# A minibinder on the helical face of an HxlR-type protein

The surface this binder covers is mostly helical: a strip of leucines and cysteines with a tryptophan toward one end and charged side chains around its edges. It belongs to an HTH hxlR-type domain-containing protein from Lentzea, and the sequence used here may represent just one domain.

Target sequence: MTSLPYRIGDKWTAHVLRALHHDRRRFTELRAEIPVVTPKVLTETLRAMEREGTVTRTEYDENPPRVEYELTEQGHKLLGLLDLCCDWARENLVET

The starting design is a helical minibinder of 84 residues: SNNMTPLEKARARFKRLQPYMISAVIEGFKTGDWKEVIKTLKAKAGSSKLVRKILMRLKKKDPELYEILIKEHEKQLAENGEEQ

Co-folded model of the target and the binder:
């Protein structure tokens, strides 16, 4: 079994960024936006993004507690750069 | 026939660089050191002139980040003896 240094967390970071682009989301809503991701992997990805400052987790005082995730300012800037690089790559790597 | 669209091919190539770019951007925010972001853009673009073109697209979307990155790009050009 191959273990790459950034496969799980880094692989899904861009998907989470895009799923949170326009609004905050509950965990189940994120899974709906990223149907291939397992709950364990999504949880690990969100924890890493919290540690790195790209996502905030807000727990509302409800029963059961409602938890939502949203991009921080840094998360939005990271997404903007990734989209820019993807658009550039599309324009300059198509046909090569 | 080819089983991937041009867009799918571009996304696959970018996927391999995406984790490195993510790490570099986070380092920039944490420490103020943006060297690795510019190095990554240069490696992907293939030339310093093309890095400037990429950054010009950022200027409209995020002028604050553009100013930070263009300063780092110009610093690296000066350090490497490259013009403009």
């Amino acid at each position: 079994m191959t273990s790459l240094p950034y496969r799980i967390g880094d692989k899904w970071t861009a998907h989470v960024l895009r799923a949170l682009h326009h609004d905050r989301r509950r965990f189940t809503e994120l899974r709906a936006e990223i149907p291939v991701v397992t709950p364990k992997v999504l949880t690990e990805t969100l924890r890493a993004m919290e540690r790195e400052g790209t996502v905030t987790r807000t727990e509302y005082d409800e029963n059961p507690p409602r938890v939502e995730y949203e991009l921080t300012e840094q998360g939005h800037k990271l997404l903007g750069l990734l989209d820019l690089c993807c658009d550039w790559a599309r324009e300059n790597l198509v046909e090569t | 026939s080819n089983n991937m669209t041009p867009l799918e091919k571009a996304r696959a190539r970018f996927k391999r660089l995406q984790p490195y770019m993510i790490s570099a951007v986070i380092e920039g925010f944490k420490t103020g050191d943006w060297k690795e972001v510019i190095k990554t853009l240069k490696a992907k673009a293939g030339s310093s002139k093309l890095v400037r073109k990429i950054l010009m697209r950022l200027k409209k979307k995020d002028p604050e980040l553009y100013e930070i990155l263009i300063k780092e790009h110009e610093k690296q050009l000066a350090e490497n003896g490259e013009e403009q």

All structures and effects on binding here are predictions, not measurements, and may be mistaken.

The binder's first helix lays Phe14, Met21, Ile22, Val25, Ile26 and Phe29 along the target, while its third helix meets the target's Leu84 and Trp88. Each design is made from and compared with the baseline, the best design so far, which is initially the starting sequence.

## The first helix and its supporting helices

The first design combines L41H and L69D, and it scores below the baseline. In the starting binder, Leu41 grazes the target's Cys85 and Leu69 rests against the target's Leu81. The variant cannot be placed reliably on the target. A carboxylate beside a leucine is plausibly costly, though the histidine could also be responsible.

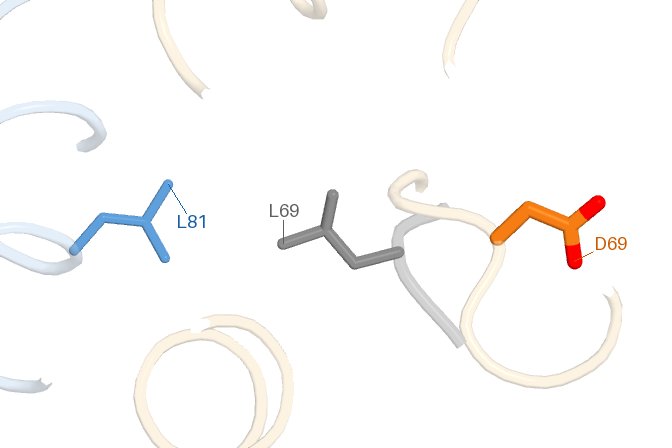
L69D beside the target's Leu81, with the variant laid onto the baseline pose, the old side chain in gray, the new one in orange and the target in blue. Here and below, any dashes link polar atoms that lie close in one sampled model; a bond that most other predictions lack is treated as absent in the text.

S23A, on its own, is predicted to be harmful. The binder's Ser23 only brushes the target's Asp10, and the alanine version has no dependable binding arrangement. The hydroxyl may suit this polar edge, but so faint a contact explains little.

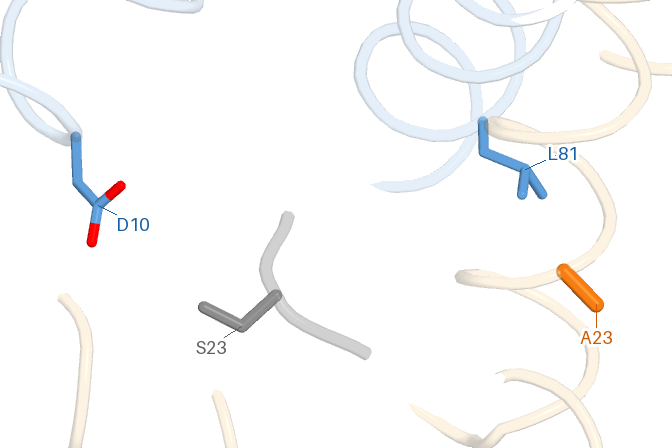
S23A overlaid on the baseline pose, near the target's Asp10 and Leu81.

Pairing F14I with E64Y also gives a design that scores below the baseline. The binder's Phe14 lies against the target's Cys85 and Cys86, whereas its Glu64 has no lasting partner. The variant's position is uncertain. Loss of the broad aromatic face is the likelier cause, although the pairing leaves this open.

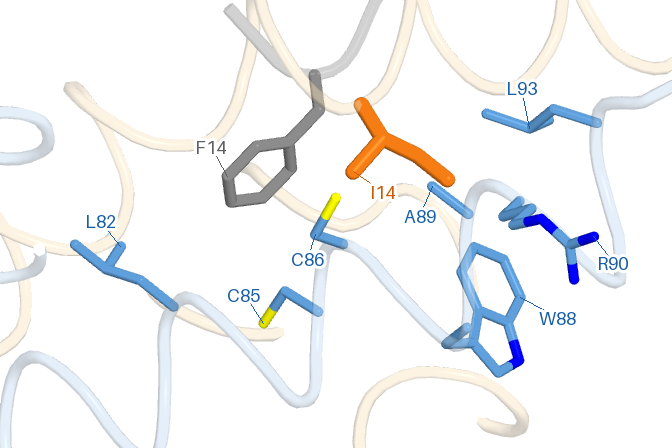
F14I superimposed on the baseline pose, among the target's Cys85, Cys86, Trp88 and Ala89.

P6W together with L69E is predicted to be harmful. The binder's Pro6 makes no consistent contact, its Leu69 touches the target's Leu81, and no trustworthy complex emerges once they change. Both acidic replacements at position 69 accompany a decline, which suggests a nonpolar site, but neither is tested alone.

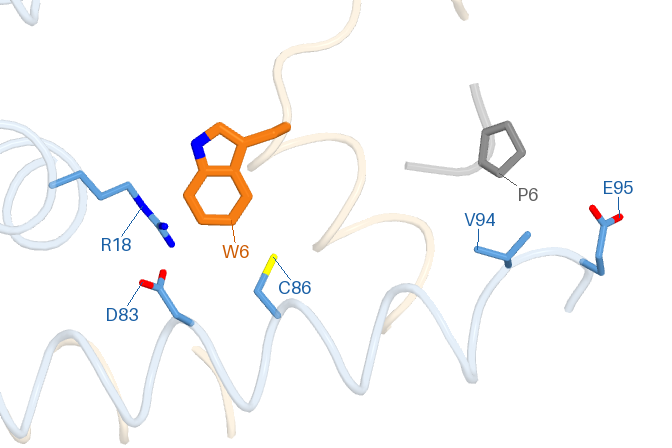
P6W overlaid on the baseline pose, with the target's Arg18, Cys86, Val94 and Glu95.

The single substitution I22L scores below the baseline. The binder's Ile22 nestles among the target's Thr13, Leu78 and Leu82, while the leucine variant has no well-defined placement. The two side chains are equal in size and similarly oily, so shape probably matters: isoleucine branches one carbon closer to the backbone.

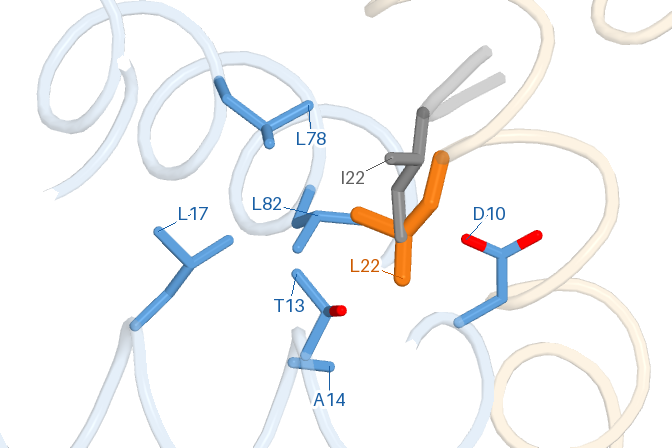
I22L among the target's Thr13, Leu78 and Leu82.

## The charged rim

A design carrying Q18L and D62A scores below the baseline. The binder's Gln18 lightly touches the target's Ala14, Arg18 and Leu82, and its Asp62 forms a salt bridge, a pairing of opposite charges, with the target's Lys77. The new contacts cannot be read with confidence. Alanine cannot make that bridge, which may account for part of the loss.

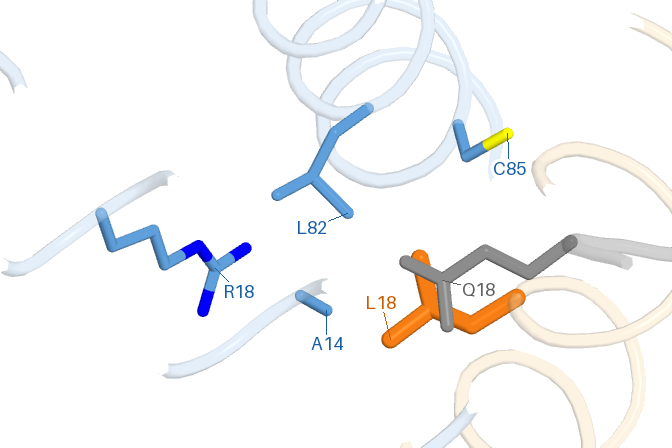
Q18L near the target's Ala14, Arg18 and Leu82.

F29K with R57K is predicted to be harmful. In the baseline, the binder's Phe29 leans on the target's Gln74 and Lys77, while its Arg57 covers the target's Leu84 and pairs with Glu91. The variant finds no convincing pose. Lysine at 29 could repel the target's Lys77, and lysine at 57 keeps the charge but lacks arginine's reach, so either might contribute.

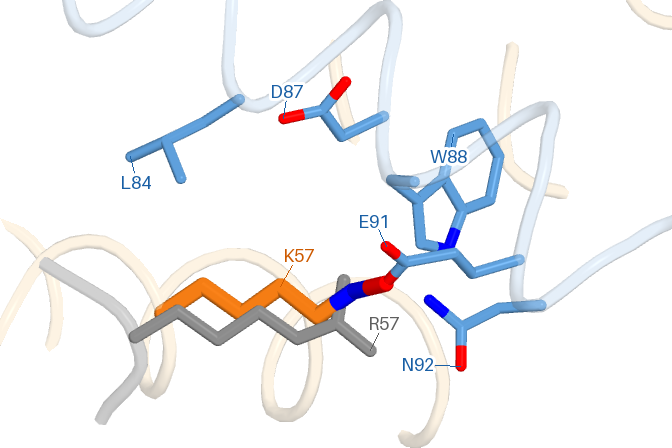
R57K beside the target's Leu84, Trp88 and Glu91.

Combining P19K and F29A likewise scores below the baseline. The binder's Pro19 has only a glancing contact with the target's Asp10, and the variant's placement is unresolved. Alanine removes the ring that meets the target's Gln74 and Lys77, but replacing a proline may also alter the helix.

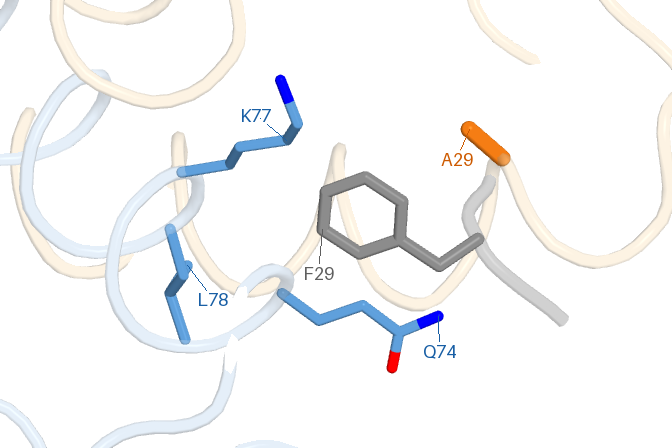
F29A laid onto the baseline pose, facing the target's Gln74, Lys77 and Leu78.

F29S alone is predicted to be harmful. Again no reliable complex is modelled, and this time position 29 is isolated as the cause. Glutamine and lysine have hydrocarbon stems beneath their polar tips, and serine is probably too small and polar to cover those of the target's Gln74 and Lys77.

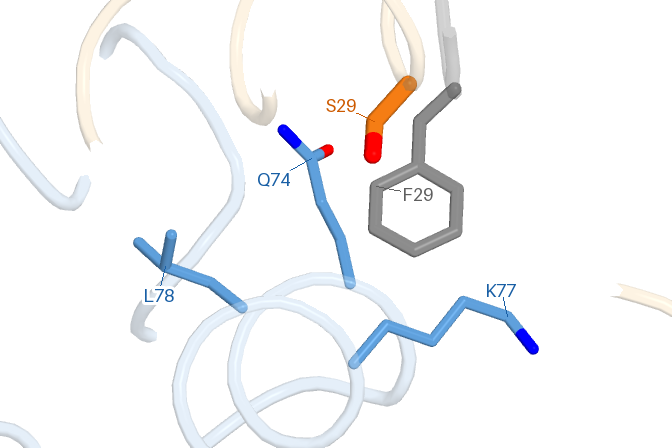
F29S next to the target's Gln74, Lys77 and Leu78.

## The second helix and the aromatic contacts

E36D with K44M scores above the baseline. The binder's Glu36 has no regular partner, but the shorter Asp36 sits against the target's Pro5. The binder's Met44 only skims the target's Trp88, as the lysine does.

The whole binder also shifts. Its Tyr20, Met21 and Ile22 gain contacts with the target's Pro5, Cys85 and Asp10, respectively, while its Met21, Ile22 and Ile26 lose those with Leu82, Thr13 and Glu52. The benefit may come from this reseating and cannot be assigned to either substitution. Both are carried into the new baseline.

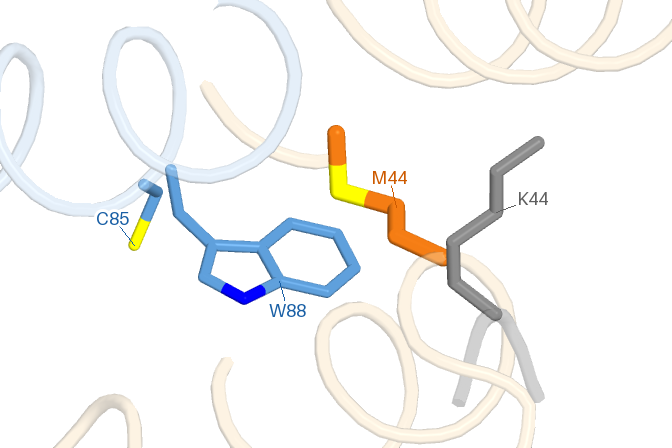
K44M near the target's Cys85 and Trp88, with the previous binder laid onto the new pose.

Made in this background, F29S scores far below the baseline. The binder's Phe29 now touches the target's Thr54, Gln74 and Leu78, whereas serine scarcely reaches Gln74. The pose moves again: the binder's Met21 trades the target's Cys85 for Leu82, its Ile22 regains Thr13, and its Val25 and Ile26 part from Leu82 and Asp10. The ring appears to hold this end of the helix in place.

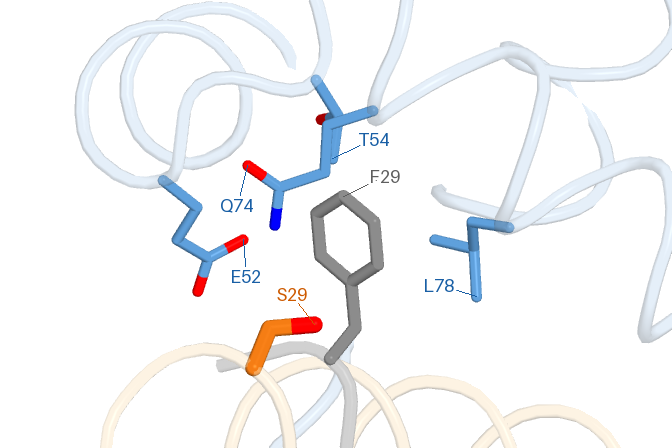
F29S with the target's Glu52, Thr54, Gln74 and Leu78.

F14M plus F29I is predicted to be very harmful. In the baseline, the binder's Phe14 meets the target's Ala89 and Leu93, far along the interface from Phe29. With both rings replaced, no credible pose remains. The replacements are still hydrophobic, which suggests that size or flatness matters at one or both sites.

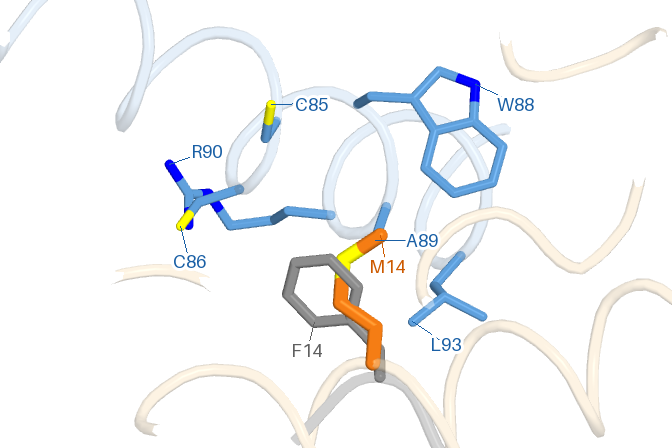
F14M superimposed on the baseline pose, near the target's Cys85, Trp88, Ala89 and Leu93.

## The tryptophan and the leucine strip

A45T is predicted to be helpful, and it joins the baseline. The binder's Ala45 lies against the target's Trp88, yet Thr45 holds no consistent target contact in this model. The contacts do not explain the gain.

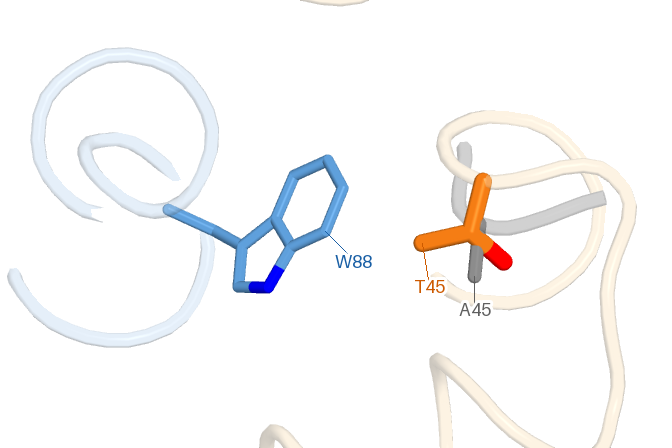
A45T beside the target's Trp88.

R16V with L50K is predicted to be harmless, scoring about level with the baseline, and neither is kept. Binder position 16 has no stable contact with either side chain, and Lys50 rests on the target's Trp88 as Leu50 does, perhaps through its hydrocarbon stem.

Changes elsewhere may cancel out. The binder's Gln18 gains a hydrogen bond to the target's Arg18 and its Lys61 reaches Leu84, but its Glu64 approaches the like-charged Glu73. Its Phe14 also leaves the target's Trp88, and its Lys30 loses a salt bridge with Glu52.

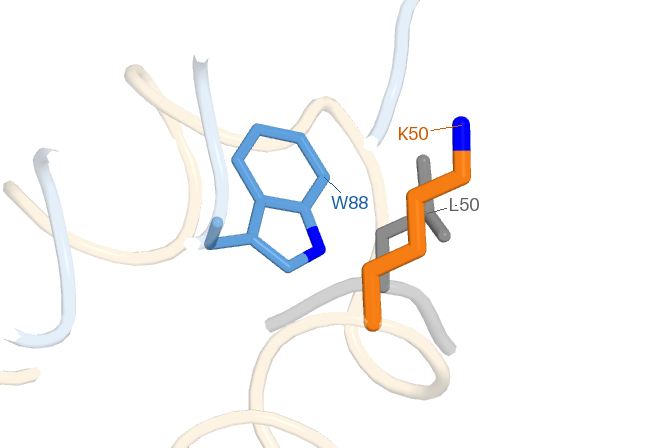
L50K alongside the target's Trp88.

The I22V design scores below the baseline. Here the binder's Ile22 contacts the target's Asp10, Ala14 and Leu82, while valine contacts Thr13 and Leu82. The binder's Leu7, Gln18 and Arg57 pick up contacts, but its Lys30 loses the bridge to the target's Glu52. Valine keeps isoleucine's branching with one carbon fewer, so it may underfill the site.

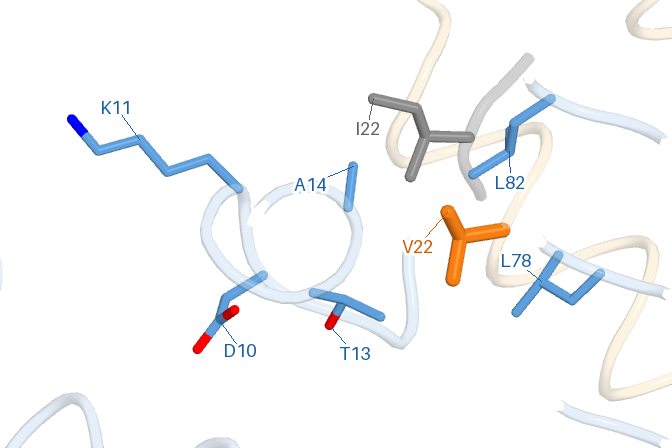
I22V among the target's Asp10, Thr13, Ala14 and Leu82.

M21L and L50S together score above the baseline, and both are carried forward. The binder's Met21 presses on the target's Cys85 and Cys86, whereas Leu21 only grazes Leu81, Leu82 and Cys85. The binder's Ser50 keeps leucine's contact with the target's Trp88 and adds a hydrogen bond to it.

Farther away, the binder's Leu7 gains the target's Val94 and Glu95, and its Arg11 hydrogen-bonds to the backbone of the target's Leu93, although its Lys30 gives up the bridge to Glu52. The new hydrogen bonds and loop contacts plausibly outweigh the losses, but the two substitutions are not tested separately.

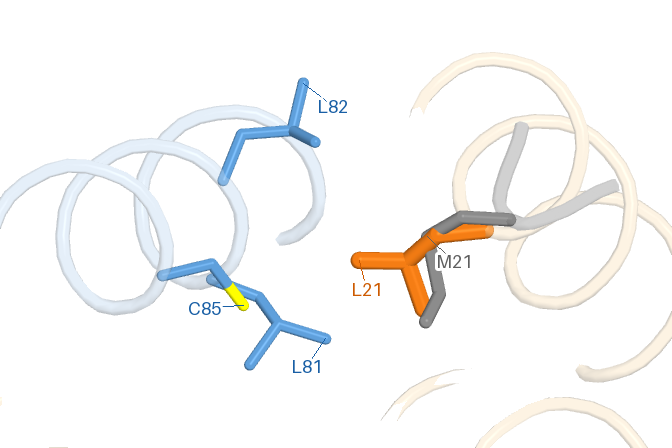
M21L near the target's Leu81, Leu82 and Cys85, with the previous binder overlaid on the new pose.

I22F is predicted to be harmful. In this baseline the binder's Ile22 touches the target's Thr13, Leu78 and Leu82. Phenylalanine keeps Thr13 and Leu78 but misses Leu82, and the binder's Tyr20 separates from the target's Leu4. Taken with the leucine and valine results, this suggests a site that fits isoleucine's particular shape.

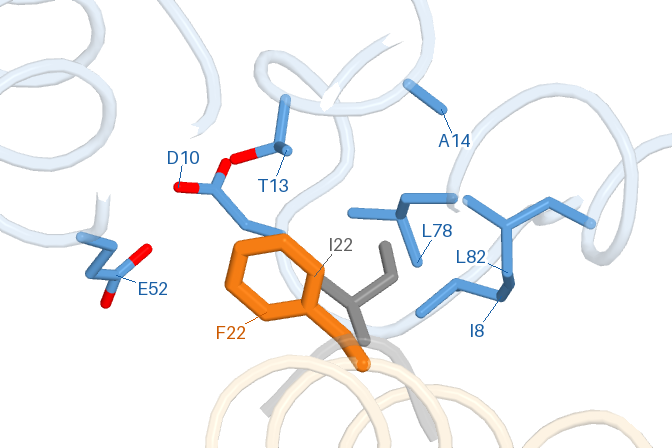
I22F surrounded by the target's Thr13, Ala14, Leu78 and Leu82.

F14Y with V25K scores far below the baseline. The binder's Phe14 is enclosed by the target's Cys85, Cys86, Trp88, Ala89 and Leu93, of which tyrosine retains only Ala89. The binder's Lys25 keeps valine's contact with the target's Leu78 and adds Thr54. Meanwhile its Arg11 loses both packing and hydrogen bond to the target's Leu93, and its Gln18 leaves Leu82. Both substitutions bring polar groups to largely nonpolar surface, where shedding water is costly, so either could drive the drop.

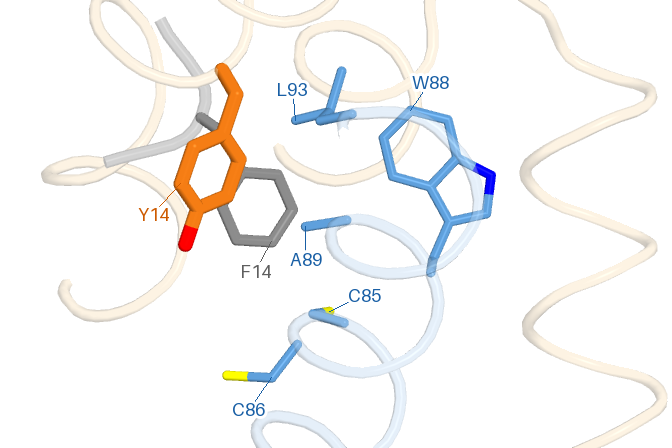
F14Y with the target's Cys85, Cys86, Trp88, Ala89 and Leu93.

## The whole interface

The best design carries M21L, E36D, K44M, A45T and L50S. It scores far above the start, and its interface is predicted with confidence.

Its sequence is: SNNMTPLEKARARFKRLQPYLISAVIEGFKTGDWKDVIKTLKAMTGSSKSVRKILMRLKKKDPELYEILIKEHEKQLAENGEEQ

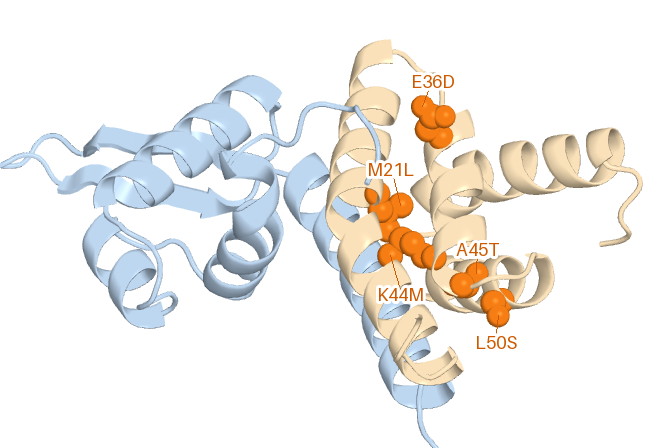
The whole final complex, with the target in pale blue, the binder in pale orange and the side chains that differ from the start as orange spheres.

The predictions favor a binder whose first helix fits closely along the target's nonpolar strip. The clearest preferences are isoleucine at binder position 22, against the target's Thr13, Leu78 and Leu82, and phenylalanine at 29, against Gln74 and Lys77. Phenylalanine at 14 and a compact nonpolar side chain at 25 also appear favored, though that evidence comes from paired substitutions.

Around this core, the best model surrounds the target's Trp88 with the binder's small polar Thr45 and Ser50 and its nonpolar Ile54. At the rim, the binder's Arg11 bonds to the backbone of the target's Leu93, its Arg57 pairs with the target's Glu91, and its Asp62 and Glu64 pair with the target's Lys77. The binder's Asp36 with Met44, and Leu21 with Ser50, are supported only as pairs.

The predictions disfavor shrinking, enlarging or rebranching the binder's Ile22, removing the ring at 29, and replacing Ser23 with alanine. More tentatively, they argue against replacing Phe14, even with tyrosine, and against putting a charge at binder positions 25 or 69, which face the target's leucines.